The starting antibody covered a patch of the target, a eutherian HSR domain-containing protein, where a partly hydrophobic loop runs between two helices bearing charged and polar side chains.

Target sequence: MFSIGQNKKISHEALLNHFKENKVEIANAITKPFPFLESLRDRSFITEDIYNKSQEAHRNLIPVEKVAYDVLCCLEKTFDRSLLQVLFSRVHLKEYPALIHSDKKLAPHKESRSHKNPPSTEARPACGRARQ

Starting antibody Fv: VH: EVQLQESGPSLVKPSQTLSLTCSVTGDSIDSNVWSWIRKFPGNKLEYMGYIFDAGSTYYHPSLKSRISITRDTSKNQYYLQLNSVTTEDTATYYCARQGGMYWGQGTSVTVSS VL: DIVLTQSPATLSVTPGDSVSLSCRASQSISKELHWYQQKSHESPRLLIKYTSESLSGIPSRFSGSGSGTDFTLSINSVETEDFGMYFCQQSYRSPLTFGGGTKLEIK

The two are predicted to dock like this:
Amino acid sequence: MFSIGQNKKISHEALLNHFKENKVEIANAITKPFPFLESLRDRSFITEDIYNKSQEAHRNLIPVEKVAYDVLCCLEKTFDRSLLQVLFSRVHLKEYPALIHSDKKLAPHKESRSHKNPPSTEARPACGRARQ
Amino acid sequence: EVQLQESGPSLVKPSQTLSLTCSVTGDSIDSNVWSWIRKFPGNKLEYMGYIFDAGSTYYHPSLKSRISITRDTSKNQYYLQLNSVTTEDTATYYCARQGGMYWGQGTSVTVSS
Amino acid sequence: DIVLTQSPATLSVTPGDSVSLSCRASQSISKELHWYQQKSHESPRLLIKYTSESLSGIPSRFSGSGSGTDFTLSINSVETEDFGMYFCQQSYRSPLTFGGGTKLEIK
């Protein structure tokens, strides 16, 4: 008999490893900055500084998939499973259809919680340099 | 007033490592993205790679086995190393901010015996 | 790799002429096409980014248009300082690539 709920809870390290292994594929699916950067900023996964620097890099001729990859490398350092809910949100899957392949690899872990409230009142660290 | 200045040898022997320095003033190299670009004889331009403020790098696939881009934030410098050079690596090498907003003056490198 | 083909390879003109330089991409690159000028013994200078966005300090005689696969740099009333090489460059997908250039020279 499977313990599906317990596998989802215990698999933080498995989720992180899957995220690490899929960063290139996720980044390659990001074909324009909106809504990727805004979703992450609005949910406090990246700081305002990282948001602004990422927008500037793209405006200054860096391809968006490389900007996205750099952001994902930063997000890896502060990885929380709630990130996967934002990355594979309905809005992102509509805008970035190629994400469906990475979503399928991570799907067993993405829907781990049915609790309606946020999982914690403790603020998670945002990826970024700025403290201000 | 961002300024970039390349420095390094103008002549390198085949099979050796080409090492170039870009000195940056007017901006911090631990912010933004910093690139290396080269121009071959015959006016062909090639992006070699770049380094992000978080330290991750991108390298052109044809160079990936031979190239390294690093930095020293205390000196506000970033570097190009290209291993195992051949005469086909003869080019003018430029450092640049971002994907090409500001360019250094370029440094001519000849690979010859 | 996305190939950018520039034409003509050389354009001989008299100061005062208006010219158009073409850049064609091997696949759609949306509007992510940029134009550089490079004069002899100088570094490239970005003129136009994202097809039609002029950079600060670039003379208004330079303008860009196009989308998808076909792009044009227009120079109204060429001045003697405009002679040199012109390159297009795409930032749609890595690796970043340049066109082969168009040489603008005095007739």

All structures and changes in binding described here were computed, and none was checked by measurement. Numbering runs sequentially along each chain rather than by an antibody scheme, and residues marked neither heavy nor light belong to the target. Each step was compared with the parent sequence, the best design up to that point.

The first step changed light Glu32 to Gln, light Lys49 to Gly and light Tyr50 to His. Light Glu32 had grazed His58, light Lys49 had hydrogen-bonded to the Arg59 backbone and touched Leu61, and light Tyr50 had bonded to His58 while lying against Arg59. With these edits, the binder was predicted to underperform the parent sequence. The histidine kept only part of the tyrosine's hold, the glycine reached nothing, and heavy Gly99 lost its backbone bond to Asn60. A looser grip on the loop was the likely cause.

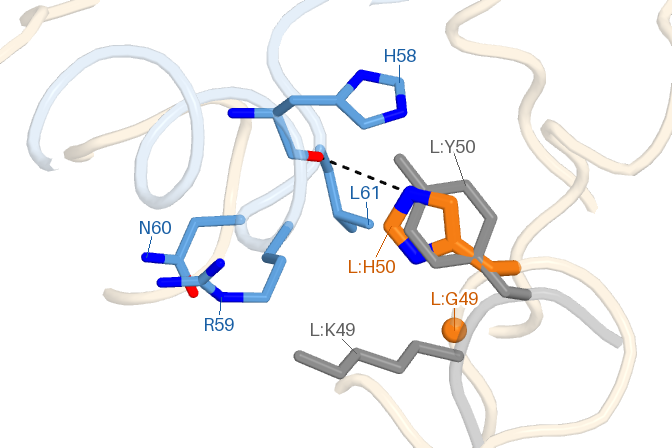
Light Tyr50 to His and light Lys49 to Gly near target residues His58 to Leu61, with old side chains gray, new ones orange and the target blue. Only one of the repeated predictions is pictured each time, with dashes for its possible hydrogen bonds; the description keeps to bonds found in a majority of the models.

Next came heavy Ser31 to Arg and heavy Gly99 to Tyr. The serine had brushed Lys53, and the glycine, in CDR-H3, had bonded backbone to backbone with Asn60. Per the model, the pair probably impaired recognition severely. No reliable pose emerged, though such a close backbone approach may leave no room for a ring.

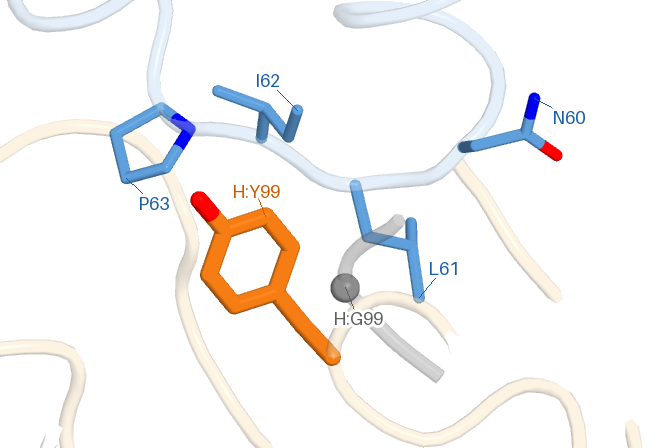
Heavy Gly99 to Tyr beside target Asn60, Leu61, Ile62 and Pro63.

Heavy Tyr50 to Met and heavy Tyr58 to Arg replaced CDR-H2 rings that had rested on Ile62 and Lys66, respectively. I'd call this step a predicted loser for binding. In a shifted pose, the methionine met Pro63 and the arginine formed a salt bridge with Glu65, but heavy Val33 and heavy Phe52 left Ile62. The new charge pairing apparently did not repay the lost hydrophobic contact.

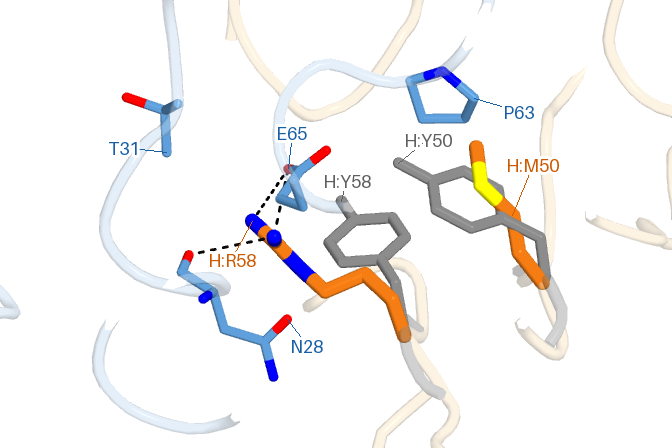
Heavy Tyr58 to Arg and heavy Tyr50 to Met near target Asn28, Thr31, Pro63 and Glu65, with the old binder laid onto the new pose.

Heavy Phe52 to Ile removed a ring spanning Ile62, Lys66 and Asp70, while heavy Gly99 to Trp enlarged the residue bonded to Asn60. So edited, the binder fell short of the parent sequence in the prediction. It could not be placed with confidence, leaving crowding at the loop as only a possible explanation.

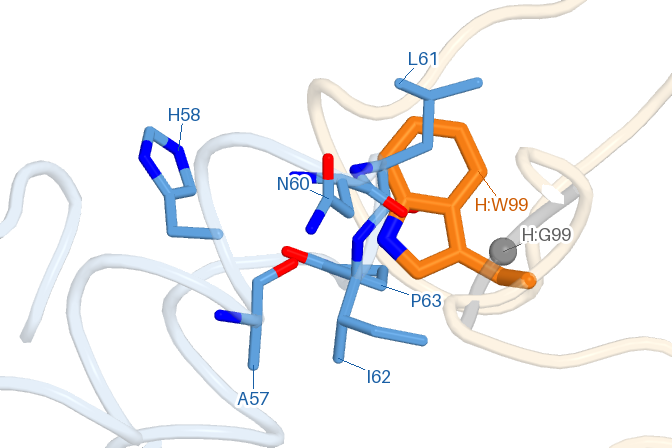
Heavy Gly99 to Trp, laid onto the earlier pose, near target Ala57, His58 and Asn60 to Pro63.

The following step combined heavy Met101 to Thr, light Gln89 to Met and light Tyr92 to Ala. The first had touched Asn60, the second had skimmed Leu61, and the third had skimmed Pro63 and Glu65. According to the model, recognition probably stayed about the same. The threonine still met Asn60, the new methionine settled against Leu61, and the alanine remained peripheral. With little disturbed and no gain, the parent sequence stayed.

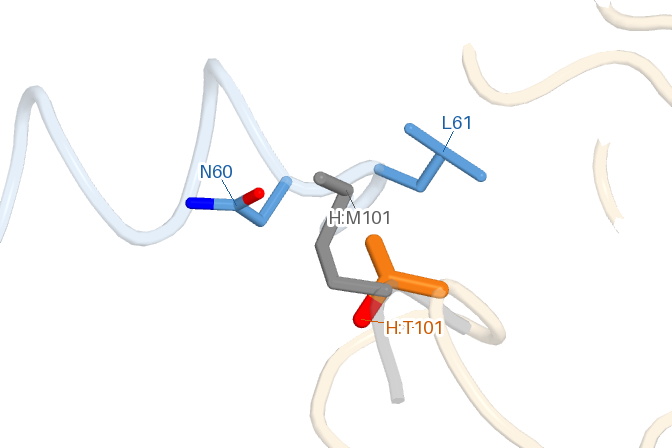
Heavy Met101 to Thr beside target Asn60 and Leu61.

Heavy Asp53 to Glu lengthened an acid lying near the like-charged Asp70, and heavy Gly99 to Ala added a methyl group beside the bond to Asn60. I'd count the pair as a loss in predicted binding. The pose was again uncertain. Every replacement of heavy Gly99 had fared this way, suggesting a need for glycine, although none was tested alone.

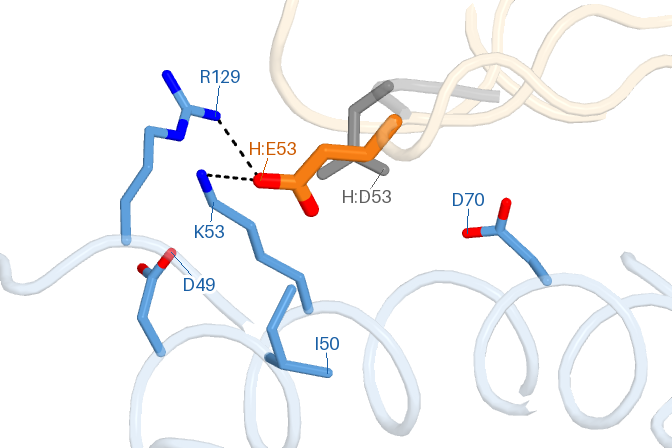
Heavy Asp53 to Glu among target Asp49, Ile50, Lys53, Asp70 and Arg129.

Heavy Ile29 to Val altered a residue without steady target contact, and heavy Ser56 to Pro removed a hydrogen bond to Asp70. With both in place, the binder was predicted to outperform the parent sequence, and it became the new parent. Neither new residue steadily touched the target, but the pose shifted: heavy Gln98 bonded to the Leu61 backbone, light Glu32 bonded to His58, and heavy Asp53 moved away from Asp70. The benefit seemed indirect, perhaps through a reshaped CDR-H2.

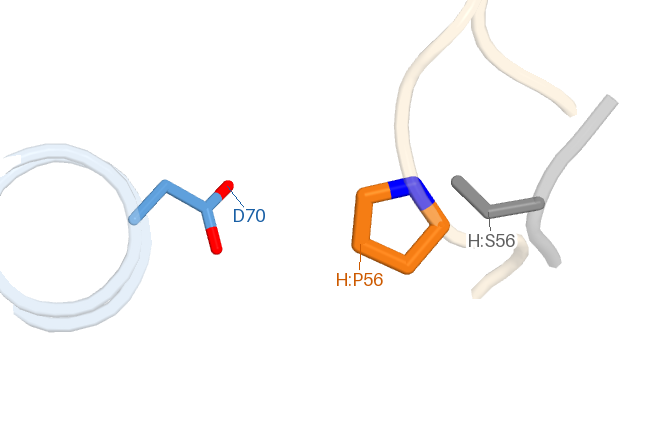
Heavy Ser56 to Pro near target Asp70, with the old binder laid onto the new pose.

Then came heavy Gln98 to Ala and light Arg93 to Ser. The glutamine had bonded to the backbone of Asn60 and Leu61, while the arginine had bonded to the Asn28 backbone and paired with Glu65. Per the model, recognition probably suffered badly. The alanine merely touched Asn60, the serine hardly reached Pro63 and Glu65, and the binder shifted. Losing polar anchors on both chains at once plausibly explained the large drop.

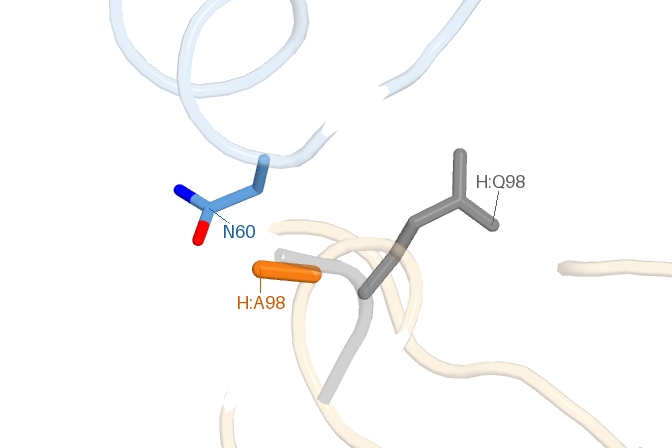
Heavy Gln98 to Ala beside target Asn60, with the old binder laid onto the new pose.

Light Tyr50 to Ser took away a ring covering His58, Arg59 and Leu61, and light Leu96 to His altered a contact with Pro63. I'd call these edits a predicted setback. The binder adopted a different pose, with the serine bonded to the Arg59 backbone and the histidine still on Pro63. As in the first step, a smaller residue at light position 50 may have supported the loop less well.

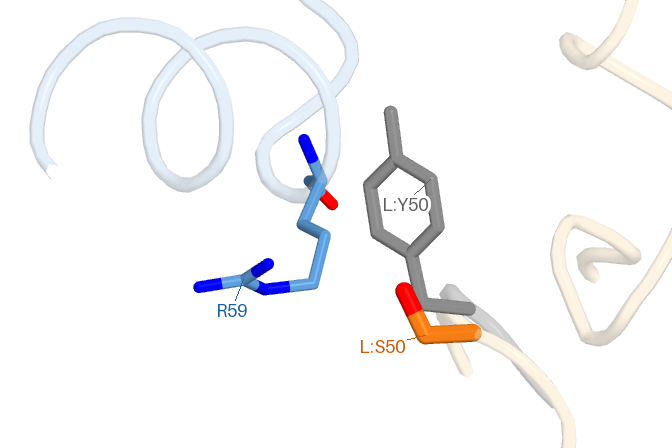
Light Tyr50 to Ser beside target Arg59, with the old binder laid onto the new pose.

Heavy Ala54 to Ser and heavy Tyr58 to Phe changed residues that were by then nearly idle, the alanine grazing Gln132 and the tyrosine making no lasting contact. With this pair, the binder beat the parent sequence in the prediction and replaced it. The pose moved, the serine bonded to Asp70, and the phenylalanine lay against Lys66 and Tyr69. Heavy Tyr50 and heavy Phe52 also reached Lys66, so fuller coverage of that helix probably helped.

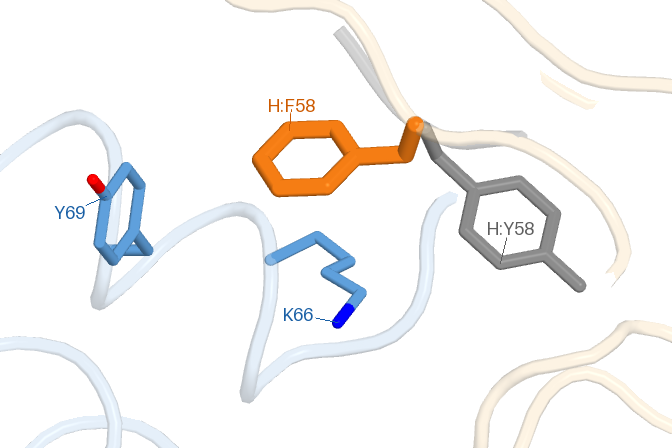
Heavy Tyr58 to Phe near target Lys66 and Tyr69, with the old binder laid onto the new pose.

The next step made three edits: heavy Phe52 to Ser, light Tyr92 to Trp and light Arg93 to Tyr. The phenylalanine had covered Ile62, Lys66, Val67 and Asp70, the tyrosine had skimmed Thr31, Pro63 and Glu65, and the arginine had held Asn28 and Glu65. Per the model, the set probably enhanced recognition, and it was carried forward. In a shifted pose, the tryptophan lay on Pro33 and Phe34, the new tyrosine met Lys32, and the serine touched Lys66. Aromatic contact between CDR-L3 and this second target loop apparently outweighed the lost salt bridge and the lost bond from heavy Ser54 to Asp70.

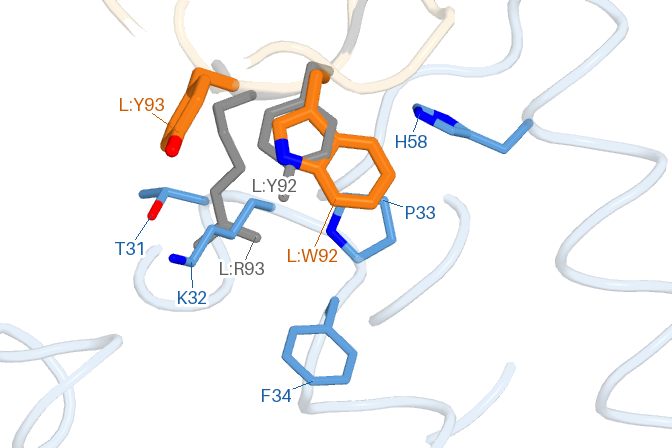
Light Arg93 to Tyr and light Tyr92 to Trp near target Thr31 to Phe34 and His58, with the old binder laid onto the new pose.

Heavy Val33 to Glu put a charge where valine had touched Ile62, Pro63 and Lys66, and light Ser94 to Asn changed a residue bonded to Thr31 and Glu65. I'd rate the pair a loser for predicted binding. The asparagine kept the serine's contacts, whereas the glutamate paired with Lys66 but gave up Ile62 and Pro63, and heavy Gln98 lost its bond to Asn60. An acid probably suited that hydrophobic spot poorly.

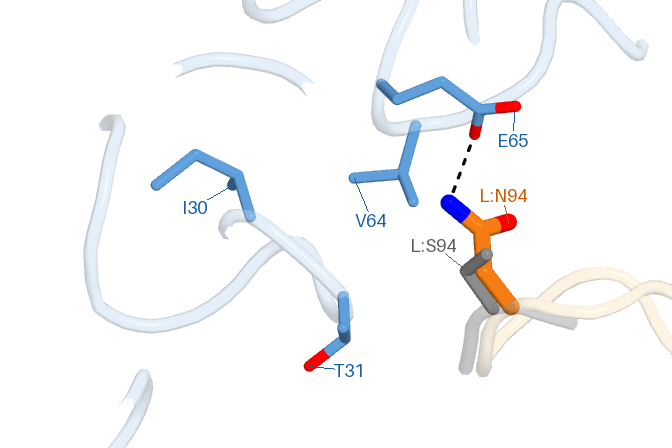
Light Ser94 to Asn among target Ile30, Thr31, Val64 and Glu65.

Heavy Ser52 to Phe and light Trp92 to Tyr restored earlier residues, alongside light Thr51 to Val. The serine had touched Lys66, the tryptophan Pro33 and Phe34, and the threonine nothing consistently. With these edits, the binder was expected to trail the parent sequence. The tyrosine reached Lys32 and Pro33 but not Phe34. The phenylalanine met Glu65, Lys66 and Tyr69, possibly displacing heavy Tyr50, which lost its bonds to Glu65 and Lys66.

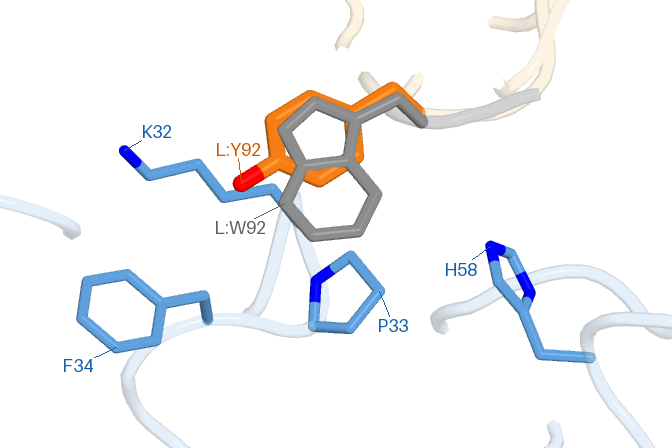
Light Trp92 to Tyr near target Lys32, Pro33, Phe34 and His58.

Heavy Ser52 to Phe and light Thr51 to Val were then combined with light Tyr93 to Glu, replacing the ring on Lys32. The model suggested that this probably weakened recognition. The glutamate touched Thr31 instead of pairing with Lys32, and heavy Tyr50 again lost Lys66. That repeat hinted at crowding by the phenylalanine in this pose, though the edit was never isolated.

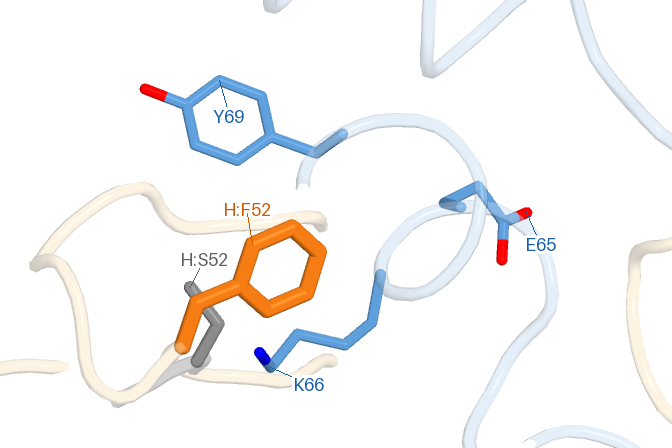
Heavy Ser52 to Phe beside target Glu65, Lys66 and Tyr69.

Heavy Gln98 to Tyr and light Ser91 to Leu enlarged two central residues. The glutamine had bonded to the Asn60 backbone and touched Leu61 and Ile62, and the serine's backbone had bonded to His58. I'd call this a heavy loss for predicted binding. No dependable pose was found, but both replacements of heavy Gln98 had now accompanied large drops, consistent with a need for its amide.

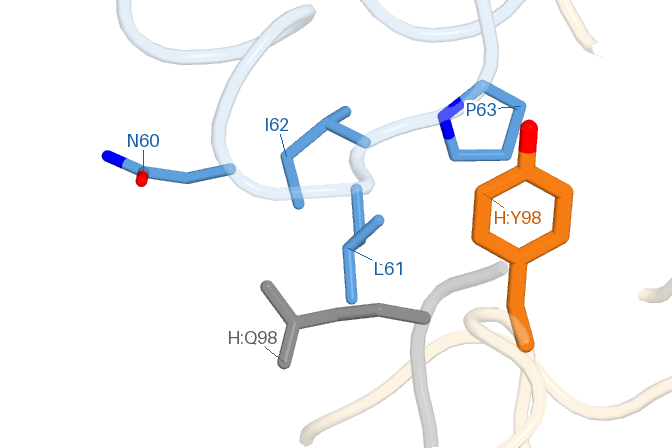
Heavy Gln98 to Tyr near target Asn60, Leu61, Ile62 and Pro63.

The best design came from the eleventh step and was predicted to bind far better than the start, with a confidently modelled interface. It carried heavy Ile29 to Val, Phe52 to Ser, Ala54 to Ser, Ser56 to Pro and Tyr58 to Phe, plus light Tyr92 to Trp and Arg93 to Tyr.

Final antibody Fv: VH: EVQLQESGPSLVKPSQTLSLTCSVTGDSVDSNVWSWIRKFPGNKLEYMGYISDSGPTFYHPSLKSRISITRDTSKNQYYLQLNSVTTEDTATYYCARQGGMYWGQGTSVTVSS VL: DIVLTQSPATLSVTPGDSVSLSCRASQSISKELHWYQQKSHESPRLLIKYTSESLSGIPSRFSGSGSGTDFTLSINSVETEDFGMYFCQQSWYSPLTFGGGTKLEIK

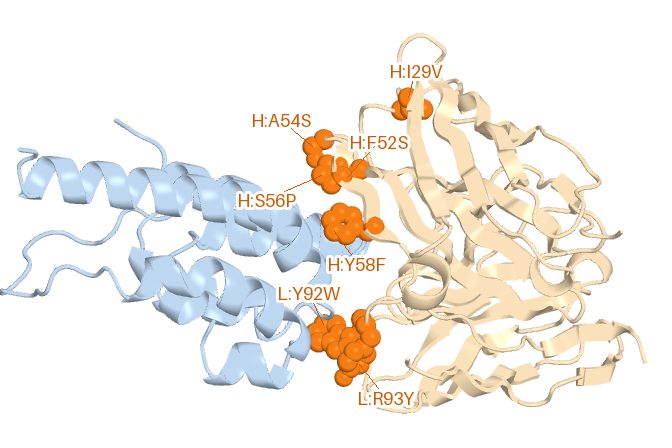
The whole final complex, with the target pale blue, the binder pale orange and side chains that differ from the start as orange spheres.

The predictions favored a close hold on the target stretch from His58 to Pro63, with an amide at heavy 98 and glycine at heavy 99 bonding to its backbone, tyrosine at light 50 against Arg59, and a small hydrophobic residue at heavy 33 on Ile62 and Pro63. Around that core, they favored aromatics at light 92 and 93 over Lys32 to Phe34, and hydroxyls from heavy Tyr50 and light Ser94 for Glu65. Heavy Pro56 and heavy Phe58 offered nonpolar surface to Val24 and its neighbors, with a small residue at heavy 52 beside Lys66. Since edits always came in groups, these preferences remained inferences. The predictions argued against adding bulk at heavy 98 and 99, stripping the light-chain contacts around Arg59, and trading hydrophobic contact for a new salt bridge to Glu65 or Lys66.